# Refining a nanobody against a DNA ligase BRCT domain

The starting design is a 122-residue nanobody modeled against the BRCT domain of DNA ligase from *Rhodococcus jostii*.

Target: SIPRNLEGLSIVVTGSLETFSRDQAKEAILIRGGKAAGSVSKKTAFVVVGESPGSKHDKAVELGVPVLDEDGFRRLLEGGPDAVAESGV

Starting design: EVQLVESGGGVVQPGRSLRLSCAASGFDIDYGVMHWVRQAPGKGLEWIGNIRNNGYTSYNPSLKSLVTISRDDSTNTLYLQMNSLRAEDTAIYYCARSGPYYSGGGYSLDYWGKGTLVTVSS

Computed backbone of the complex, before any changes:
């Protein structure tokens, strides 16, 4: 079974991902207990950025919301927020 | 100007608890990601954990049961609570800031405090 390792996390996906359609990305988040949000706020846990991401990416940087590329999104889905936490020290 | 100042270090006996503070200025502590890192004598840097913009915390799995990270947005201060301290926890403890990007398998820490020394000794 798929673990609910995104329980309660609000995640915004913006731009075009290489290996996920919009619906696939949304479903991947929802089945893990997360929320696929349409807008970025201070409460947003992550913004996943694909090609041509537009204003939602800008808003994430403005508010200091963590930004993941598609590889980061895959890590997030596999291991939850702890999988995308480490510093490269 | 961004500044980070750690405090609360000192000599403590094994088995005791200690809370370290990190006073931030020049930015809001809830922007991006705040981290704690330590360096034991003669060793490399060890990431302890972080707290994100929304308050979510993550920890180095080897330290997860021993530490708690929190922050107080009203005083712009980051905290590290350490419990059941052992001699191997002797280290300089740093707070550090990263921007919001997670890439290349990690966050890049762009601003560091000067550190505060914790010595765990009988």

Numbering is sequential along each chain and follows no antibody scheme. Every structure and outcome here is a computed prediction, with no laboratory measurement behind it.

In the binder's CDR3, Pro100 and Tyr102 pair their backbones with target Val67, while Tyr107 runs along the target's C-terminal tail. Framework residues Leu45, Trp47 and Trp112 help cradle that tail. CDR2 reaches target Pro81 and Asp82, and Asp30 of CDR1 forms a salt bridge with target Lys42. Each variant is built on the best design so far, called the working design.

## 1. R52S/Y102V/L109I

This variant's affinity is estimated to be lower than that of the starting design. Binder Arg52 had hydrogen-bonded to the backbone of target Pro81, and binder Tyr102 had covered target Leu68 and Val84. Neither smaller replacement holds a lasting contact, and binder Ile109 loses target Val89. Any of these losses could contribute.

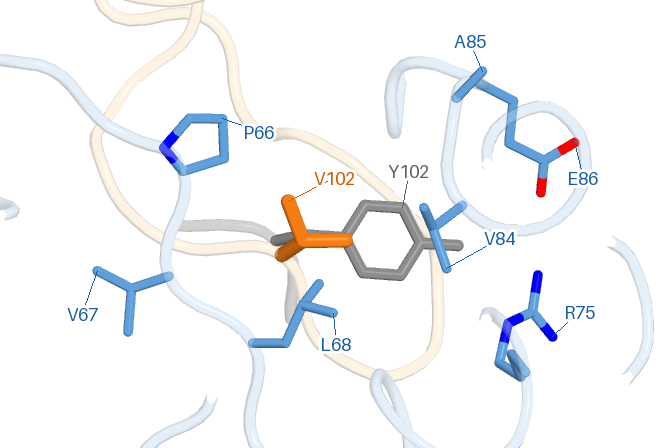
Y102V near target Val67, Leu68 and Val84, with the old side chain gray, the new one orange and target residues blue. These views use one predicted model apiece and draw its polar contacts as dashes; only those that persist from model to model count as bonds in the text.

## 2. D30E/V33I/R52L

The modeled complex suggests that D30E/V33I/R52L tightens binding. Binder Ile33 and Leu52 both settle against target Pro66, which the former valine only grazed. This nonpolar packing plausibly outweighs the loss of the arginine's hydrogen bond, two CDR1 hydrogen bonds and, in this model, the salt bridge to target Lys42. All three substitutions enter the working design.

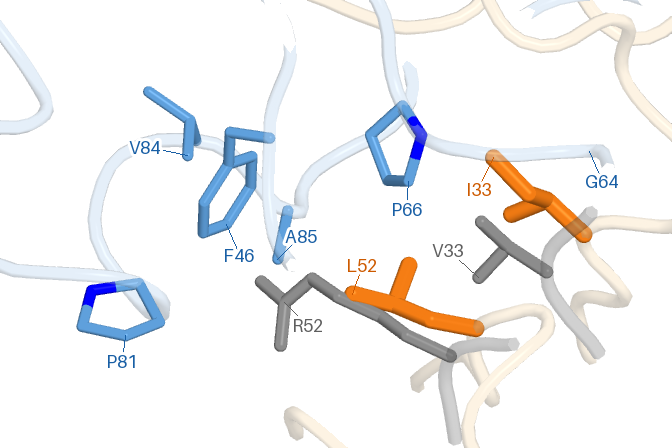
R52L and V33I beside target Phe46, Pro66 and Pro81.

## 3. N53E/S58F/G104R

When N53E/S58F/G104R is modeled, it appears to impair binding severely. Binder Glu53 loses the asparagine's hydrogen bonds to the backbone of target Leu63 and Gly64; unlike an amide, a carboxylate cannot donate to a carbonyl. Binder Phe58 trades a hydrogen bond with target Asp82 for packing against Phe46, Pro81 and Ala85, possibly a poor exchange. Binder Arg104 only brushes target Asp69.

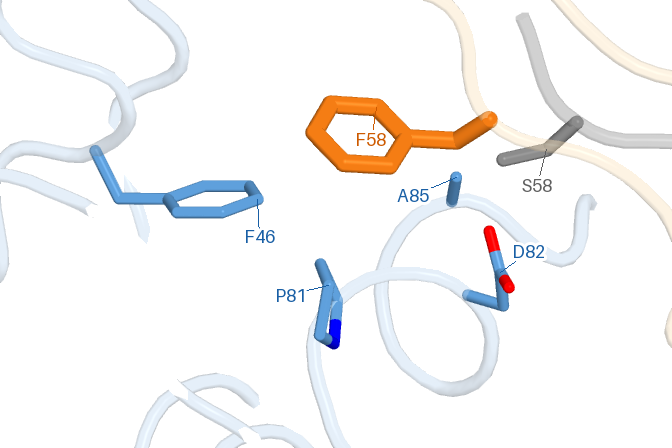
S58F among target Phe46, Pro81, Asp82 and Ala85.

## 4. L52I/Y102V/Y107N

Relative to the working design, L52I/Y102V/Y107N is predicted to strongly disfavor complex formation. Binder Ile52 still meets target Pro66, and binder Asn107 adds hydrogen bonds along the tail but gives up packing against target Ala85. This time binder Val102 holds on to target Val67, Leu68 and Val84, yet loses Gly72, Arg75 and Ala83. The new hydrogen bonds apparently cannot make up for two missing aromatic rings.

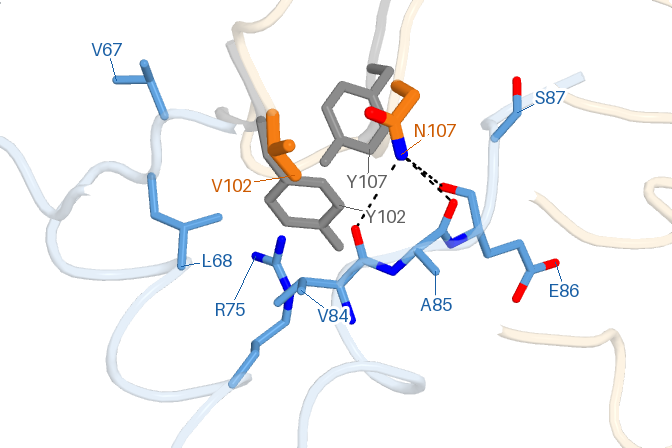
Y102V and Y107N with target Leu68, Arg75 and Val84 through Ser87.

## 5. Y56F/Y102E

Y56F/Y102E is expected to weaken binding greatly. Binder Phe56 stays against target Pro81 but lacks the hydroxyl that bonded to Asp82. Binder Glu102 disengages, probably because a charge suits the nonpolar patch at target Leu68 and Val84 poorly. The nanobody shifts, and its Tyr101 moves onto that patch.

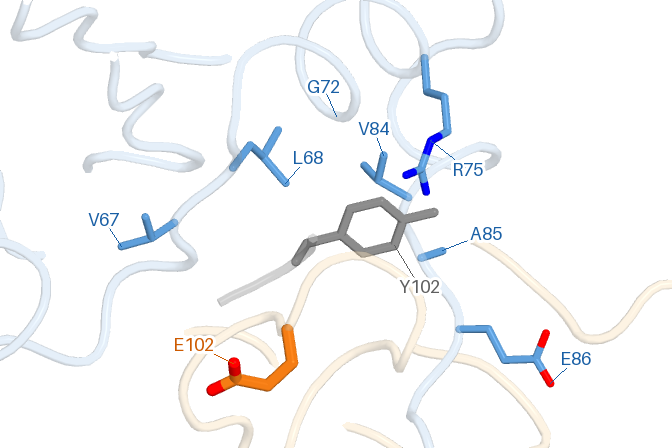
Y102E near target Leu68, Gly72, Arg75 and Val84.

## 6. N54I/G104R

If N54I/G104R is tested, it is predicted to come out ahead of the working design. Binder Asn54 scarcely reached target Ala45, whereas isoleucine rests against both Ala45 and Lys43, whose methyl and methylene groups suit a hydrophobic partner. Neighboring binder Asn53 now hydrogen-bonds to the backbone of target Thr44. Binder Arg104 has no persistent contact, so the isoleucine is the likelier contributor, although no variant isolates it. Both substitutions are carried forward.

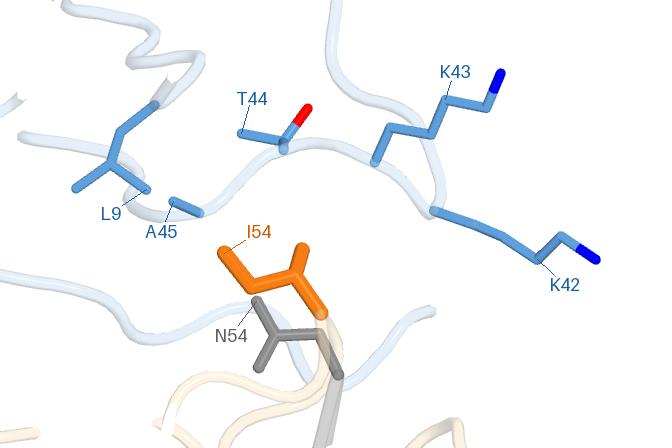
N54I beside target Lys43, Thr44 and Ala45.

## 7. Y31R/L52A/Y102R

This variant's affinity is estimated to be lower than the new working design's. Binder Arg31 loses the tyrosine's packing against target Lys42, and binder Ala52 is too short for target Phe46 and Pro66. Binder Arg102 abandons a site where tyrosine both packed and hydrogen-bonded to target Arg75 and Glu86. Repulsion from target Arg75 may play a part.

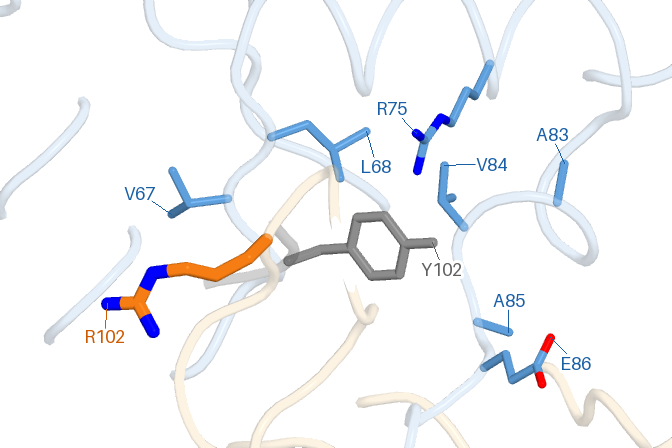
Y102R near target Leu68, Arg75, Val84 and Glu86.

## 8. N53I/I54K

The modeled complex suggests that N53I/I54K loosens binding. Binder Ile53 takes over the contacts with target Lys43 and Ala45, while binder Lys54 lies against target Leu9. The patch stays covered, but the hydrogen bond to target Thr44 disappears, as does the salt bridge that binder Glu30 makes with target Lys42 in the working design. These polar losses may explain the decline.

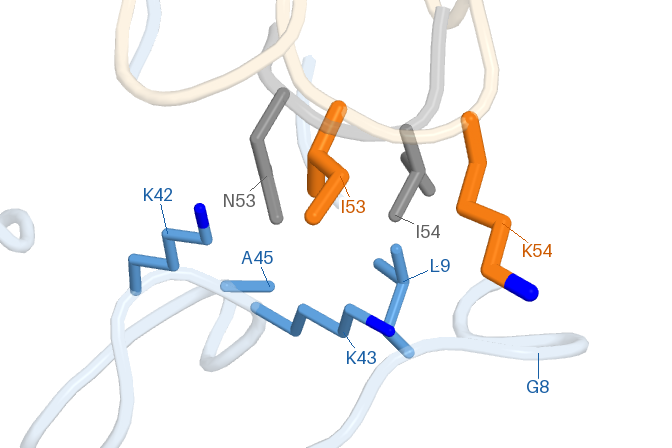
N53I and I54K near target Leu9, Lys43 and Ala45, with the old binder superimposed on the new pose.

## 9. L52R/I54N/S58N

In the model, L52R/I54N/S58N appears to impair binding sharply. Two substitutions restore starting residues. Binder Arg52 still lies against target Phe46 and Pro66 and adds a bond to the Ala45 backbone, but placing a charge on that nonpolar surface may be costly. Binder Asn54 surrenders the packing against target Lys43 and Ala45. Binder Asn58 keeps a hydrogen bond to target Asp82, while binder Tyr56 loses its own.

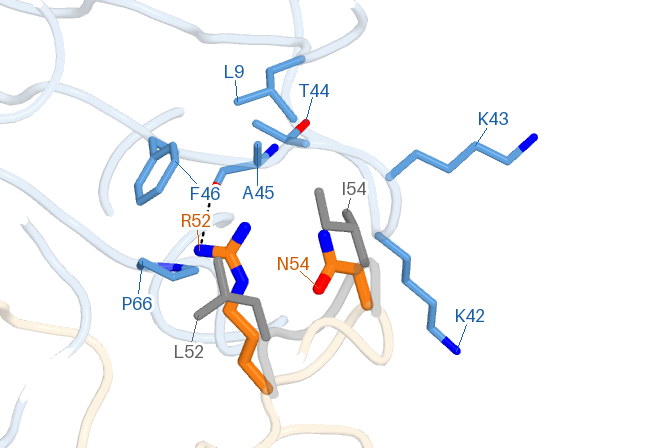
L52R and I54N with target Lys43, Ala45, Phe46 and Pro66.

## 10. G105I/Y107P/L109F

Compared with the working design, G105I/Y107P/L109F is computed to disfavor complex formation heavily. Binder Ile105 and Phe109 preserve their predecessors' contacts with the tail. Binder Pro107 loses both the packing against target Ala85 and the backbone pairing with Glu86. Because proline has no backbone NH to donate, it is the leading suspect.

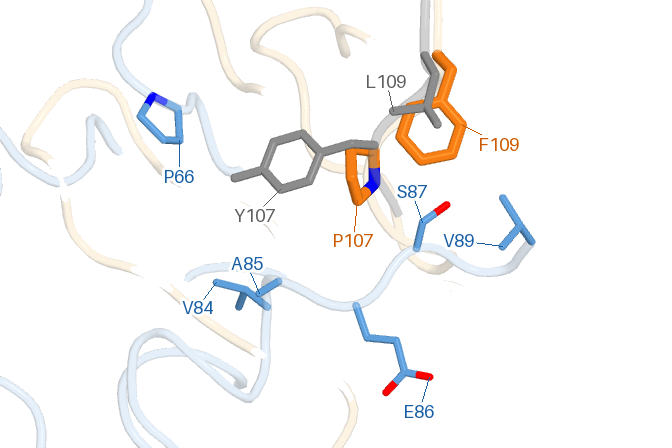
Y107P and L109F along target Ala85, Glu86, Ser87 and Val89.

## 11. I54V/Y101F/Y102F

I54V/Y101F/Y102F is expected to leave binding about as it is. Binder Val54 covers the same target residues as isoleucine. Both phenylalanines retain the ring packing, although the side-chain hydrogen bonds to target His57, Arg75 and Glu86 are gone. The rings therefore seem to matter more than their hydroxyls. The working design stays unchanged.

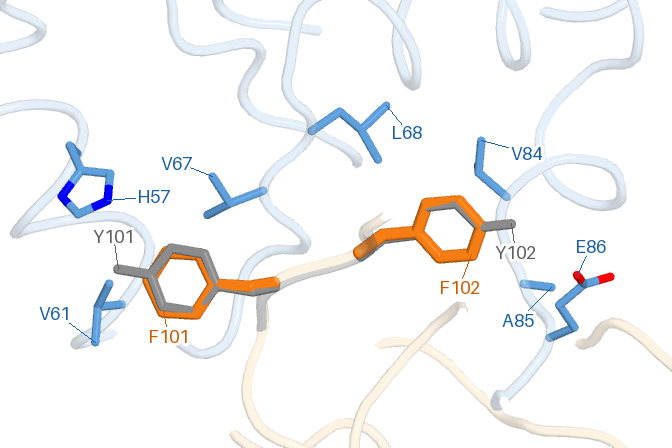
Y101F and Y102F among target His57, Val61, Leu68 and Val84.

## 12. I54T/P100L/Y102Q

If tested, I54T/P100L/Y102Q is predicted to fall far behind the working design. Binder Leu100 preserves the backbone bond to target Val67, but binder Gln102 keeps only a hydrogen bond to target Arg75. Binder Thr54, shaped like valine but more polar, merely skims target Lys43 and Ala45. Comparison with variant 11 points to lost hydrophobic packing.

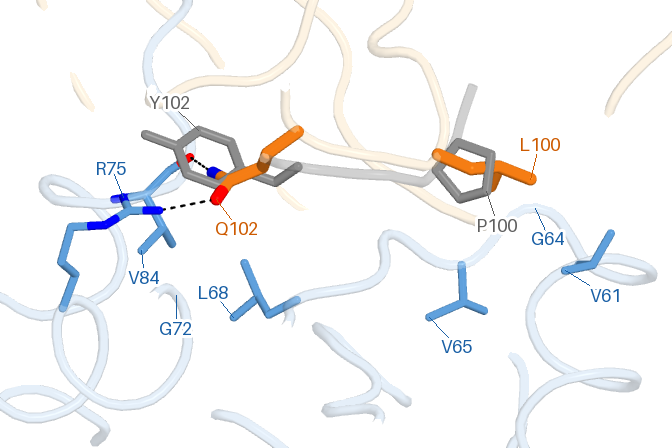
Y102Q and P100L near target Val61, Leu68, Arg75 and Val84.

## 13. N50L/Y102N/G105Y

This variant's affinity is estimated to be far lower than the working design's. Binder Leu50 touches target Ala85, but its side chain cannot hydrogen-bond to that backbone. Binder Tyr105 keeps the backbone bond to target Gly88. Binder Asn102 leaves its site, and binder Tyr101 takes its place at target Val67 and Leu68. CDR2 also loses packing, suggesting a disturbance that spreads across the interface.

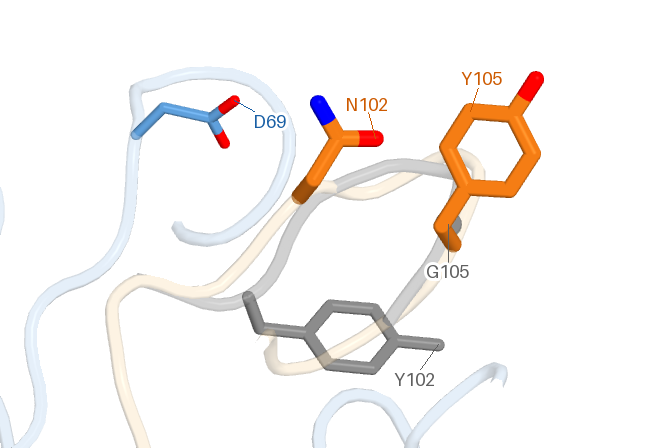
Y102N and G105Y with target Asp69, the old binder superimposed on the new pose.

## 14. N50E/S58F

Modeling suggests that N50E/S58F loosens binding greatly. Binder Asn50 and Ser58 had hydrogen-bonded to the target's Ala85 backbone and Asp82, respectively, and neither replacement side chain is a donor. The variant cannot be placed reliably on the target, however, so no new contacts are available to explain the result.

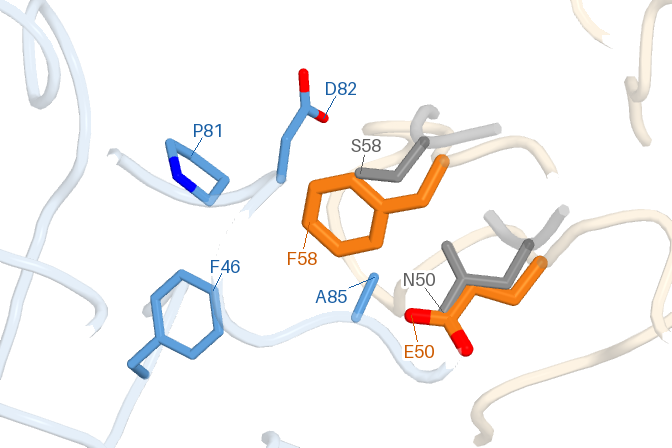
S58F and N50E with target Phe46, Pro81, Asp82 and Ala85.

## 15. N53R/Y107I

As modeled, N53R/Y107I appears to impair binding severely. Binder Arg53 bonds to the backbone of target Lys42 and Leu63 instead of Thr44. Its positive charge beside target Lys42 may explain why binder Glu30 loses its salt bridge. Binder Ile107 makes only glancing contact with the tail, so an available backbone NH does not seem sufficient there.

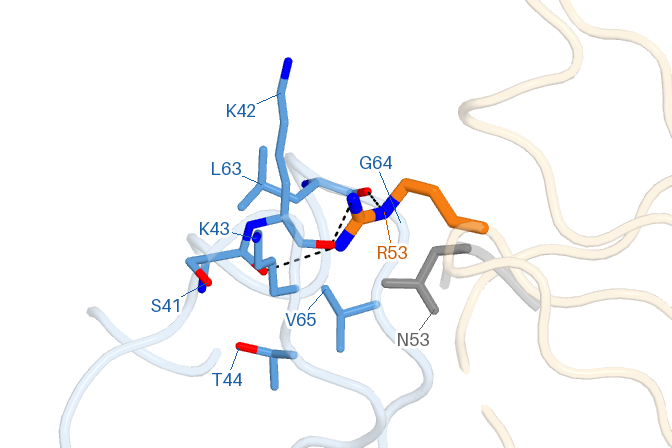
N53R near target Lys42, Thr44, Leu63 and Val65.

## 16. S58N/Y101S/G106H

Relative to the working design, S58N/Y101S/G106H is predicted to disfavor complex formation. Binder Ser101 loses the ring's packing against target His57, Val61 and Val67. Binder Asn58 bonds to the backbone of target Asp82, and binder His106 gains contact with target Ser87 and Gly88, apparently without compensating. Since phenylalanine is tolerated at binder position 101, the missing ring is a plausible cause.

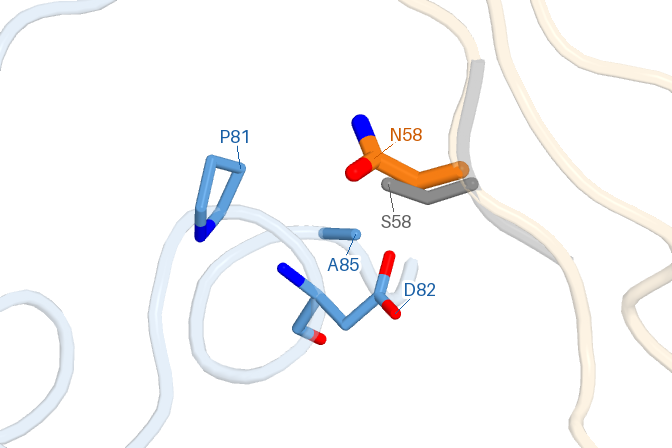
S58N beside target Pro81, Asp82 and Ala85.

## The resulting design

The best design is variant 6, which carries D30E/V33I/R52L/N54I/G104R relative to the start. It is predicted to bind far better than the starting design, and its interface is modeled with confidence.

Final design: EVQLVESGGGVVQPGRSLRLSCAASGFDIEYGIMHWVRQAPGKGLEWIGNILNIGYTSYNPSLKSLVTISRDDSTNTLYLQMNSLRAEDTAIYYCARSGPYYSRGGYSLDYWGKGTLVTVSS

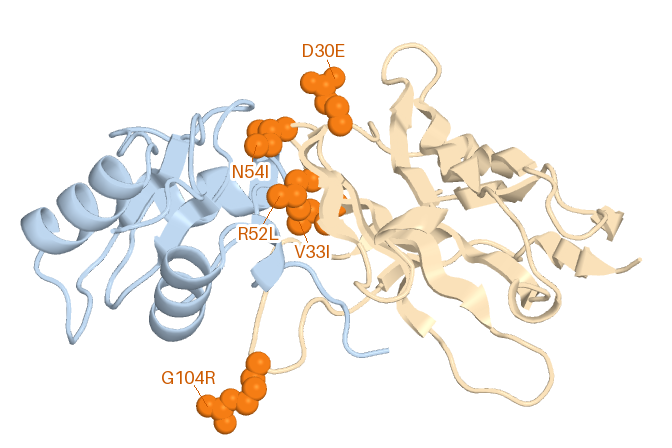
The whole final complex, with the target pale blue, the binder pale orange and side chains that differ from the start as orange spheres.

## What this target wants from a binder

Because every variant combines substitutions, preferences at single positions are inferences.

The predictions favor aromatic rings in CDR3. Binder position 101 covers target His57, Val61 and Val67, and position 102 covers target Leu68 and Val84. Tyrosine or phenylalanine serves at both, whereas every variant with a nonaromatic residue at either fares worse. The target's tail is best held by binder Tyr107, supported by Leu109 and the hydrophobic framework.

In the other loops, the predictions favor aliphatic side chains alongside small hydrogen-bond donors. Binder Ile33 and Leu52 suit target Pro66, and isoleucine or valine at binder position 54 suits target Lys43 and Ala45. Binder Asn50 and Asn53 bond to the target backbone, binder Ser58 joins Tyr56 at target Asp82, and an acidic residue at binder position 30 pairs with target Lys42.

The predictions argue against removing the binder's rings at 101, 102 or 107, placing polar residues at 52 or 54, shrinking 52 to alanine, and replacing the donors at 50, 53 or 58 with charged or bulky nonpolar side chains.